# Minibinder variants against PAI 1

The target is protease synthase and sporulation negative regulatory protein PAI 1 from Lactobacillales, or possibly one domain of it.

Target sequence: MHIKELDLTDLNELQKVSTETFYDTFAAQNTEQNMQDYLVNSYKLEKLSAELENKNSFFYFVLNDTNEVMGYLKLNVNDAQSEDDFENALEIERIYIRKAFQKQGLGKILYNIATTRAVQLGKRRIWLGVWEHNQNAKAFYQHLGFDFVGSHIFNMGNDPQTDLIMVKTI

Starting minibinder, 68 residues: RFKDLKLDLSDDDLIDQRTDRDPATGTIYEVKTYRAVDNGRDVNVFVVIVYDEDDPDDPMVFEIILRR

This is the structural model for those sequences.
Amino acid sequence: MHIKELDLTDLNELQKVSTETFYDTFAAQNTEQNMQDYLVNSYKLEKLSAELENKNSFFYFVLNDTNEVMGYLKLNVNDAQSEDDFENALEIERIYIRKAFQKQGLGKILYNIATTRAVQLGKRRIWLGVWEHNQNAKAFYQHLGFDFVGSHIFNMGNDPQTDLIMVKTI
Amino acid sequence: RFKDLKLDLSDDDLIDQRTDRDPATGTIYEVKTYRAVDNGRDVNVFVVIVYDEDDPDDPMVFEIILRR
Repeated sequence: MHIKELDLTDLNELQKVSTETFYDTFAAQNTEQNMQDYLVNSYKLEKLSAELENKNSFFYFVLNDTNEVMGYLKLNVNDAQSEDDFENALEIERIYIRKAFQKQGLGKILYNIATTRAVQLGKRRIWLGVWEHNQNAKAFYQHLGFDFVGSHIFNMGNDPQTDLIMVKTI
Repeated sequence: RFKDLKLDLSDDDLIDQRTDRDPATGTIYEVKTYRAVDNGRDVNVFVVIVYDEDDPDDPMVFEIILRR
């Protein structure tokens, strides 16, 4: 198993993995139209390319020994963060594991990459949004020392959903 | 020794070493940073060893390869 930071040569694989993992995670709770509207807006090649070129965003793949992508991570700092109120912080914006590779401890690996990068970048806090009904994710991050500090609306097409904001000081 | 690492790294390429402790969990992070070449490209490689301070015999070991 190894970790790769992505660049533009990974653009097509990033689109494939990010589209697949998002769909697998949210399709059961959303209309097909809202799903497709979100995917077209958020995972089109032009948008992913701009995100890969942003010096304040970092993408990683976790790959197995046969070079299959098992999961991916998107981290943001500074003006790349999705909320303006988090000075000296690193955001975990996207953390996804492909269905076939779930329940193998990869969530902790992706989190440890985020922690390592936050320290290396001189950040004092890590923050993320978690869907309000995702009890397993809430428990996982609370065990890691995150606390709830607020919420924000995540729009799935025309369907506003609530994410809880969790923050850890490091 | 790093049997599961992608790249063959030498102590001569080591450019930084750091250890941090997470006070919330007691987790230790040992990070060695190497200069290396991956597929003809200059990269930095972070070898990361993560373990609980109370159970150091079961570490998680992984390698992060970063673009310049």

The site joins the target's N-terminal strand, H2 to E5, with a helical face running from K108 to Q120, and extends to target L144 and K168. The binder's fourth strand lays M60, F62, I64 and L66 across this surface, while D22 and R41 form salt bridges with target K168 and D7, respectively.

None of these binders has been made or assayed; all structures and binding effects are predictions. Each variant is built on and compared with the incumbent, the best design so far. Residues belong to the binder unless marked as the target's.

## F46L

F46L is predicted to be advantageous and is carried forward. On the third strand, F46 rests against target Q120, whereas leucine only grazes target T116 and Q120. A smaller side chain may fit this edge more comfortably, though the contacts alone do not explain the gain.

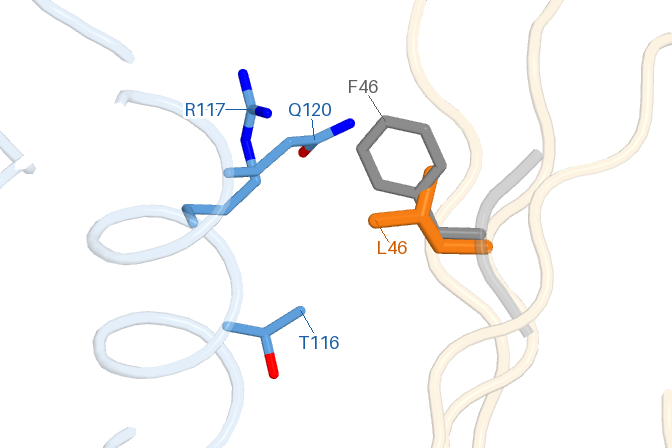
F46L near target T116, R117 and Q120, with the old side chain gray, the new one orange and target residues blue. These views use one predicted model apiece and draw its polar contacts as dashes; the text follows the consensus of the predictions, so the two can differ.

## R67P

With R67P, computed binding stays about level, and the incumbent remains. The fourth-strand arginine forms a salt bridge with target D7 but sits near the positive target K4; proline only brushes target E5, and I64 gains contact with target T116. Losing an attraction and a repulsion together may balance out.

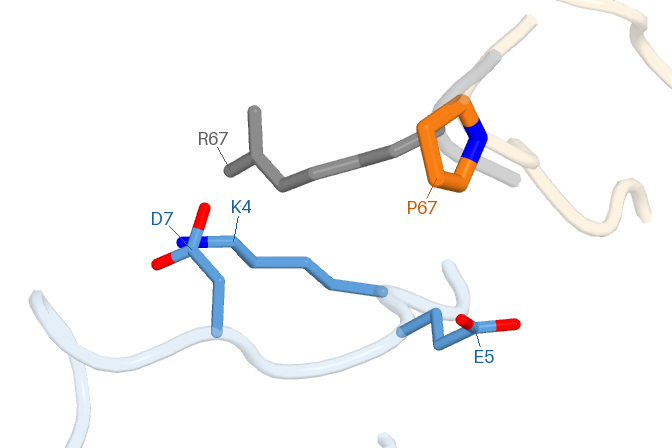
R67P beside target K4, E5 and D7.

## K6S+I64R

K6S+I64R is predicted to be severely damaging. In the incumbent, loop residue K6 touches target H2, and I64 nestles among target I3, Y60 and I113. The variant cannot be placed reliably. A charge in that hydrophobic patch is a likely cause, although K6S may contribute.

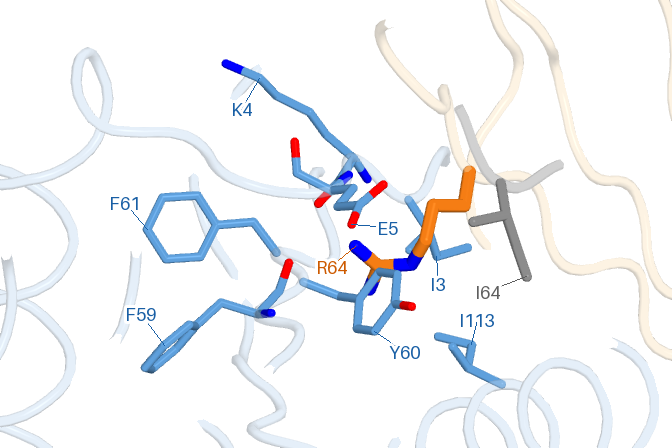
I64R overlaid on the earlier pose, near target I3, Y60 and I113.

## I65Y+L66Q

Computed binding goes up with I65Y+L66Q, which becomes the incumbent. Y65 keeps the backbone hydrogen bonds that pair the fourth strand with target I3 and E5, and adds packing against target H2. Q66 trades leucine's packing on target E5 and R117 for hydrogen bonds to target R117 and Q120. Either could account for the gain.

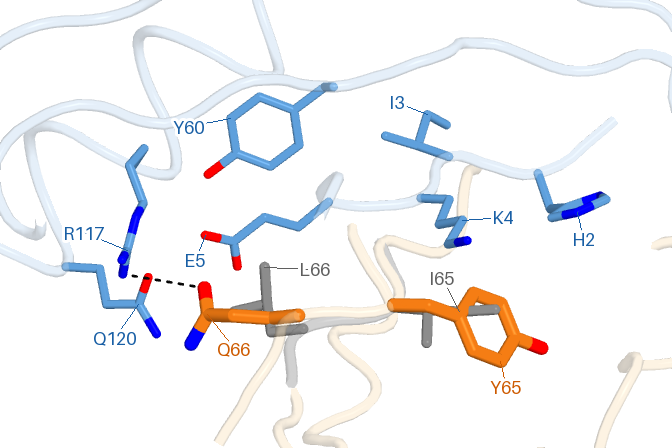
I65Y+L66Q with target H2, I3, E5, R117 and Q120.

## T25Y+M60W

T25Y+M60W sends computed binding sharply down. Loop residue Y25 keeps threonine's contact with target L144 and adds packing and a hydrogen bond at target H143. W60 retains target I109 but loses target K108, and F62 loses target I113. The larger rings may unseat the fourth strand.

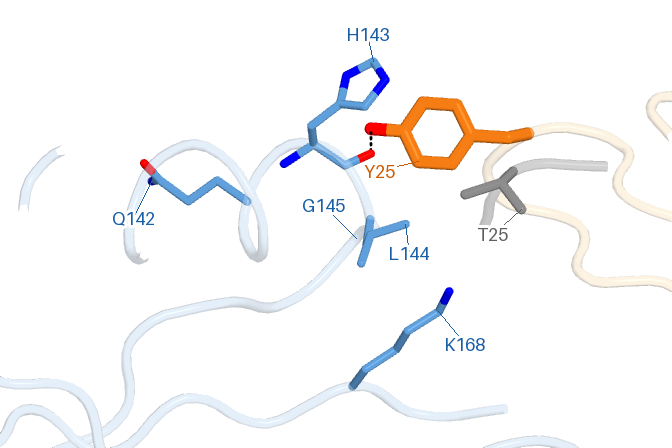
T25Y beside target H143, L144 and K168.

## Q66L

Q66L is predicted to be tolerated, with no clear change, so the incumbent keeps Q66. Leucine lies against target R117 in place of glutamine's hydrogen bonds to target R117 and Q120. Those bonds therefore appear replaceable, suggesting that Y65 supplies most of the gain from I65Y+L66Q.

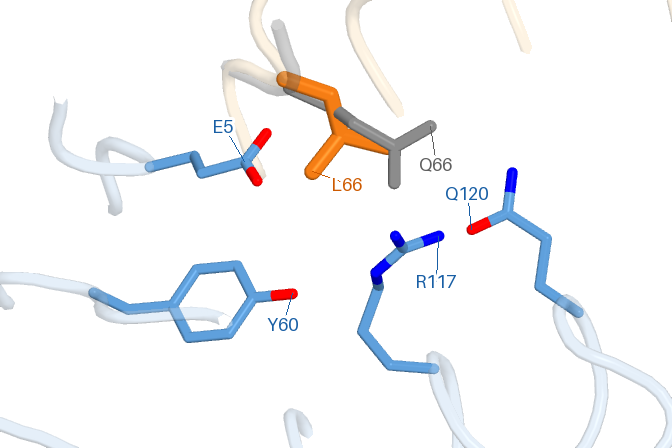
Q66L among target E5, Y60, R117 and Q120.

## L46K+V50A

For L46K+V50A, the predicted damage is large. Lysine brings a positive charge near target R117, and alanine gives up most of valine's contact with target N112. The salt bridge from R41 to target D7 also disappears. Repulsion and thinner third-strand packing may both contribute.

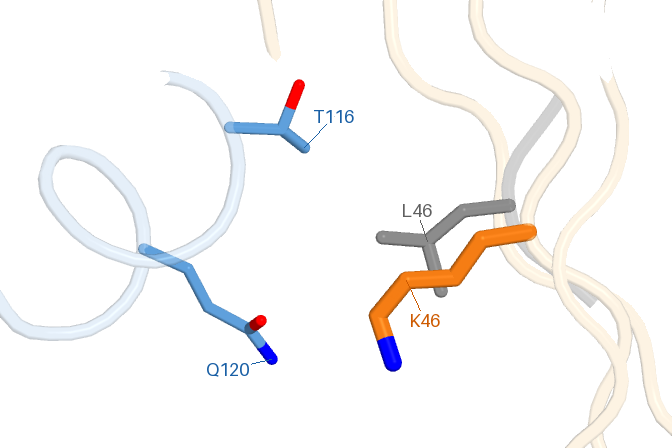
L46K near target T116 and Q120.

## V48T+I64Y

Computed binding falls steeply with V48T+I64Y. On the third strand, T48 packs against target T116 more closely than valine and hydrogen-bonds to target Q120. However, the binder shifts, and Y64 leaves the patch at target I3, Y60 and I113 for target R117, Q120 and L121. Tyrosine may be too large for isoleucine's seat.

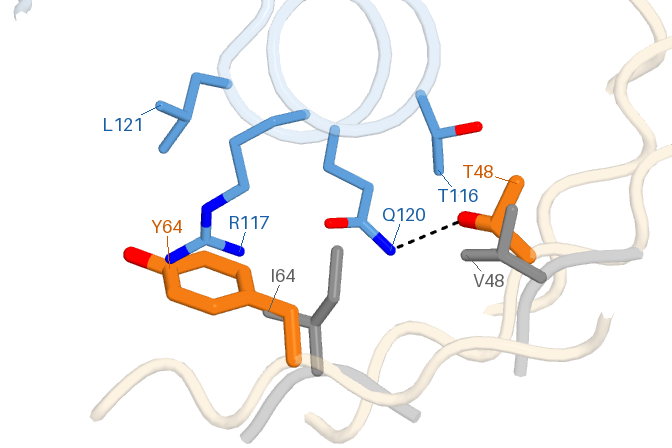
V48T+I64Y near target T116, R117, Q120 and L121, with the old binder overlaid on the new pose.

## R41Y+I64F

R41Y+I64F is predicted to be highly damaging. It removes a third-strand arginine that pairs with target D7 and hydrogen-bonds to target T9, and enlarges the side chain facing target I3 and I113. No dependable bound structure emerges, so lost charge pairing and crowding are only possible explanations.

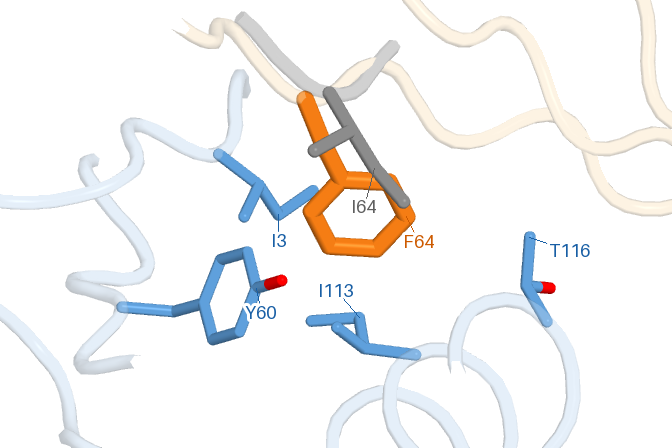
I64F overlaid on the earlier pose, among target I3, Y60, I113 and T116.

## M60Y+Y65L

M60Y+Y65L lowers computed binding greatly. Where methionine lies along target K108 and I109, tyrosine hardly reaches the latter. L65 preserves the strand pairing but loses target H2, and F62 loses target I113. Poorer packing along the fourth strand plausibly explains the drop.

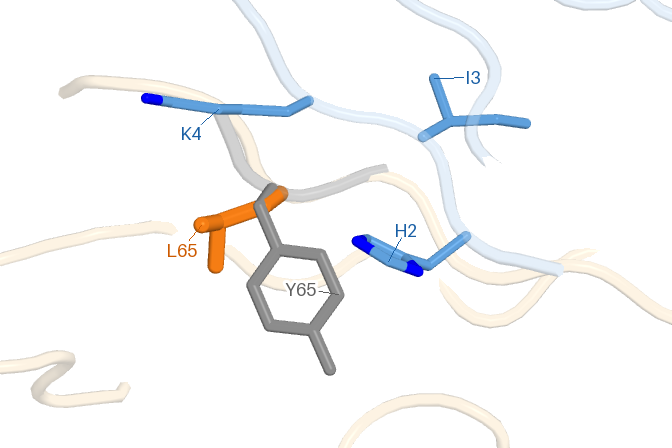
Y65L beside target H2, I3 and K4.

## F62R+R67K

Computed binding goes far down with F62R+R67K. In the incumbent, F62 covers target I3, N112 and I113, while R67 forms a salt bridge with target E5 and hydrogen-bonds to the backbone of target L6. The variant's placement is uncertain. Since lysine preserves the charge at 67, replacing the hydrophobic ring with arginine is the likelier cause.

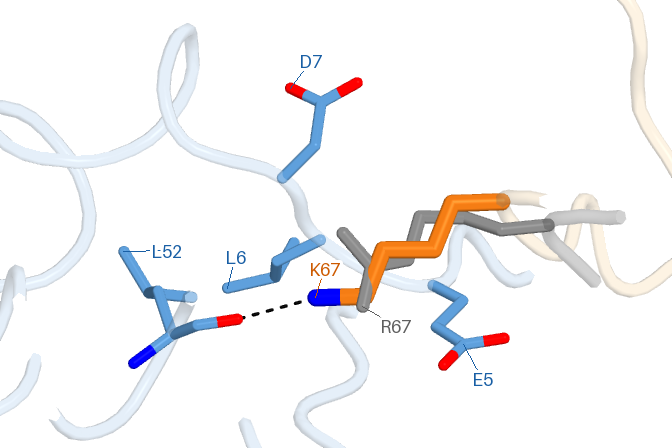
R67K with target E5, L6, D7 and L52.

## Y65F+Q66Y

Y65F+Q66Y is predicted to be strongly damaging. F65 loses target H2 and the backbone bonds to target I3 and E5, while Y66 holds target Q120 but not R117. E63 also loses its backbone bond to target I3, suggesting that the paired strands separate.

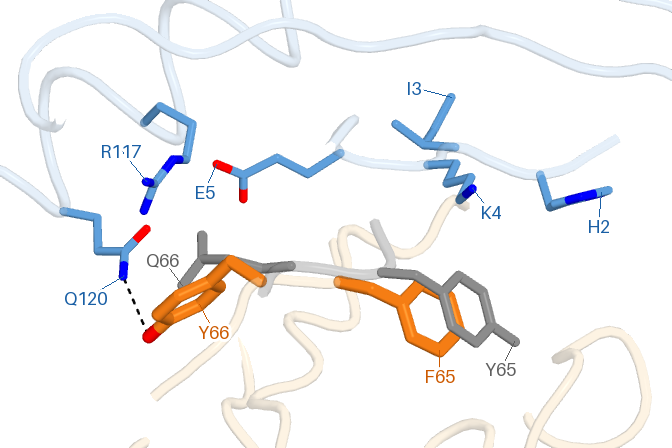
Y65F+Q66Y with target H2, I3, E5, R117 and Q120.

## F2L+Y29H

F2L+Y29H is predicted to be advantageous and becomes the incumbent. Loop position 2 has no lasting target contact with either residue. On the second strand, H29 only skims target N112 and T115, giving up tyrosine's packing and its hydrogen bond to target N112. V31 gains target T116 and F62 gains target I109, while D20 and V50 lose contacts. The sheet may settle more favorably, but neither mutation can be credited alone.

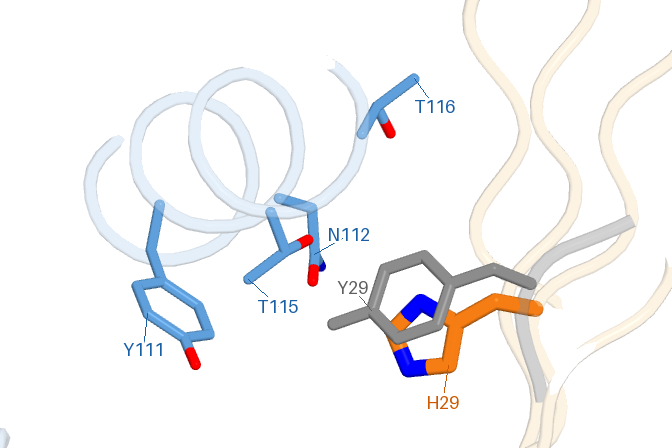
Y29H near target Y111, N112, T115 and T116.

## L46G+Y65M

With L46G+Y65M, computed binding drops heavily. Glycine removes the light contact with target T116 and Q120. M65 loses target H2, and backbone pairing with the target strand fails at both 63 and 65. Glycine's flexibility may loosen the sheet, compounding the loss of the ring.

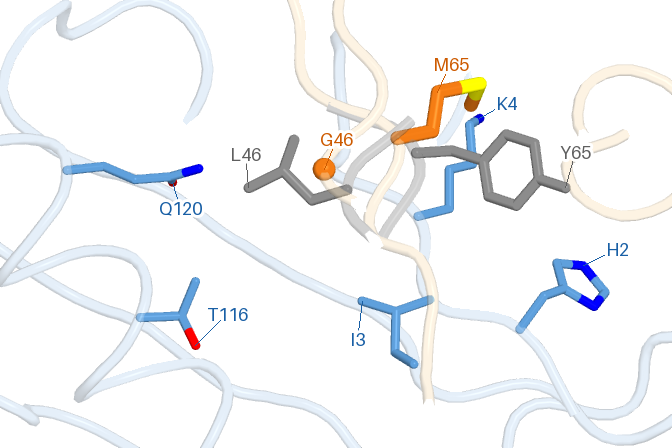
L46G+Y65M with target H2, I3, K4, T116 and Q120.

## A24V+Q66V

A24V+Q66V is predicted to be very damaging. In its loop, V24 presses on target G145, which alanine only grazes. V66 still touches target R117 but cannot make glutamine's hydrogen bonds; Y65 loses target H2 and F62 loses target I109. Because leucine is tolerated at 66, valine's branched shape or the loop mutation seems a better explanation than the missing bonds.

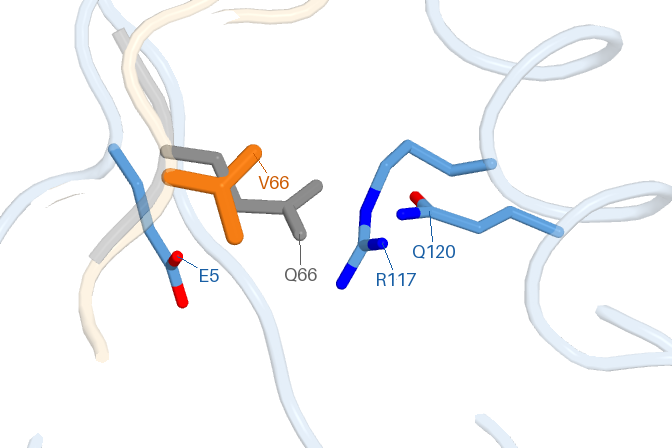
Q66V beside target E5, R117 and Q120.

## K6L+L46D

K6L+L46D takes computed binding down substantially. L6 loses lysine's faint contact with target H2. D46 turns a light touch on target Q120 into a hydrogen bond, but Q66 loses its own bond there and Y65 leaves target H2. Aspartate, a poor strand former, may disturb the sheet.

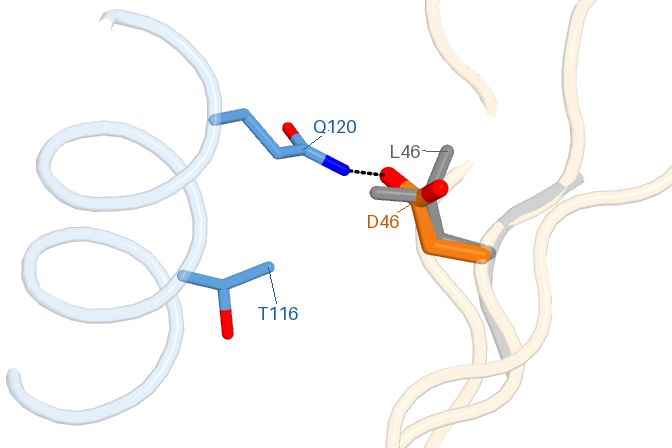
L46D near target T116 and Q120.

## K3L

K3L is predicted to be damaging, though less so than the preceding variant. Neither lysine nor leucine makes a persistent target contact from this loop position, so the interface contacts do not explain the decline.

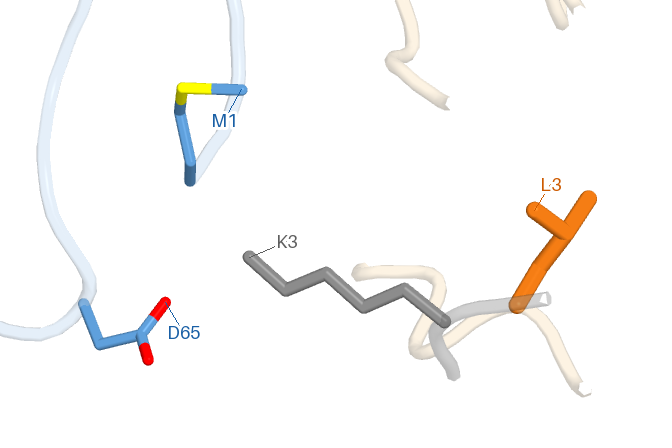
K3L with target M1 and D65.

## A24I+M60Y

Computed binding is much lower with A24I+M60Y. I24 packs against target G145 and K168 more fully than alanine. Tyrosine at 60 swaps packing on target K108 and I109 for a hydrogen bond to target N112, while F62 loses target I109 and I113 and V31 loses target T116. The new contacts apparently cannot replace that central packing.

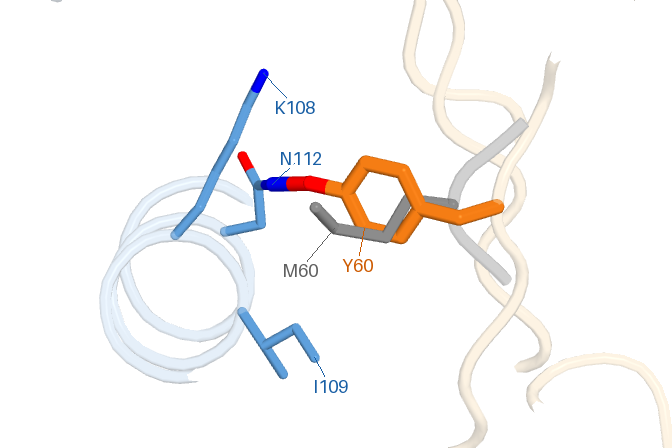
M60Y beside target K108, I109 and N112.

## F2L+Y29H+F46L+I65Y+L66Q

The best design carries F2L+Y29H+F46L+I65Y+L66Q. Its predicted binding is far better than that of the start, and its interface is modelled with confidence.

Final sequence: RLKDLKLDLSDDDLIDQRTDRDPATGTIHEVKTYRAVDNGRDVNVLVVIVYDEDDPDDPMVFEIYQRR

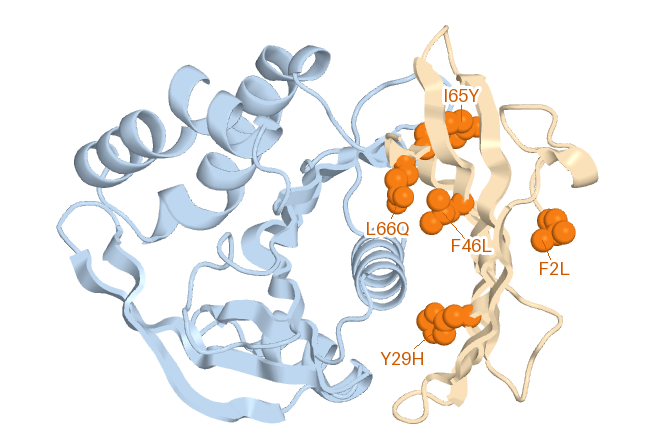
The final complex, with the target pale blue, the binder pale orange and side chains that differ from the start as orange spheres.

## What this target wants

The predictions favor a fourth strand that pairs with target I3 and E5 through the backbone at 63, 65 and 67, while M60, F62 and I64 cover the hydrophobic surface around target I3, Y60, I109 and I113. Tyrosine is favored at 65, against target H2. Position 66 accepts glutamine or leucine, and leucine is preferred to phenylalanine at 46. H29 is favored together with L2. At the rim, D22 and R41 complement target K168 and D7, while R67 appears replaceable.

The predictions disfavor charge at 62 or 64, aromatic rings at 60 or 64, charge or glycine at 46, and replacing Y65, although these warnings all come from paired mutations. Added contacts at the edge are not expected to compensate for losing the strand pairing or the central hydrophobic fit.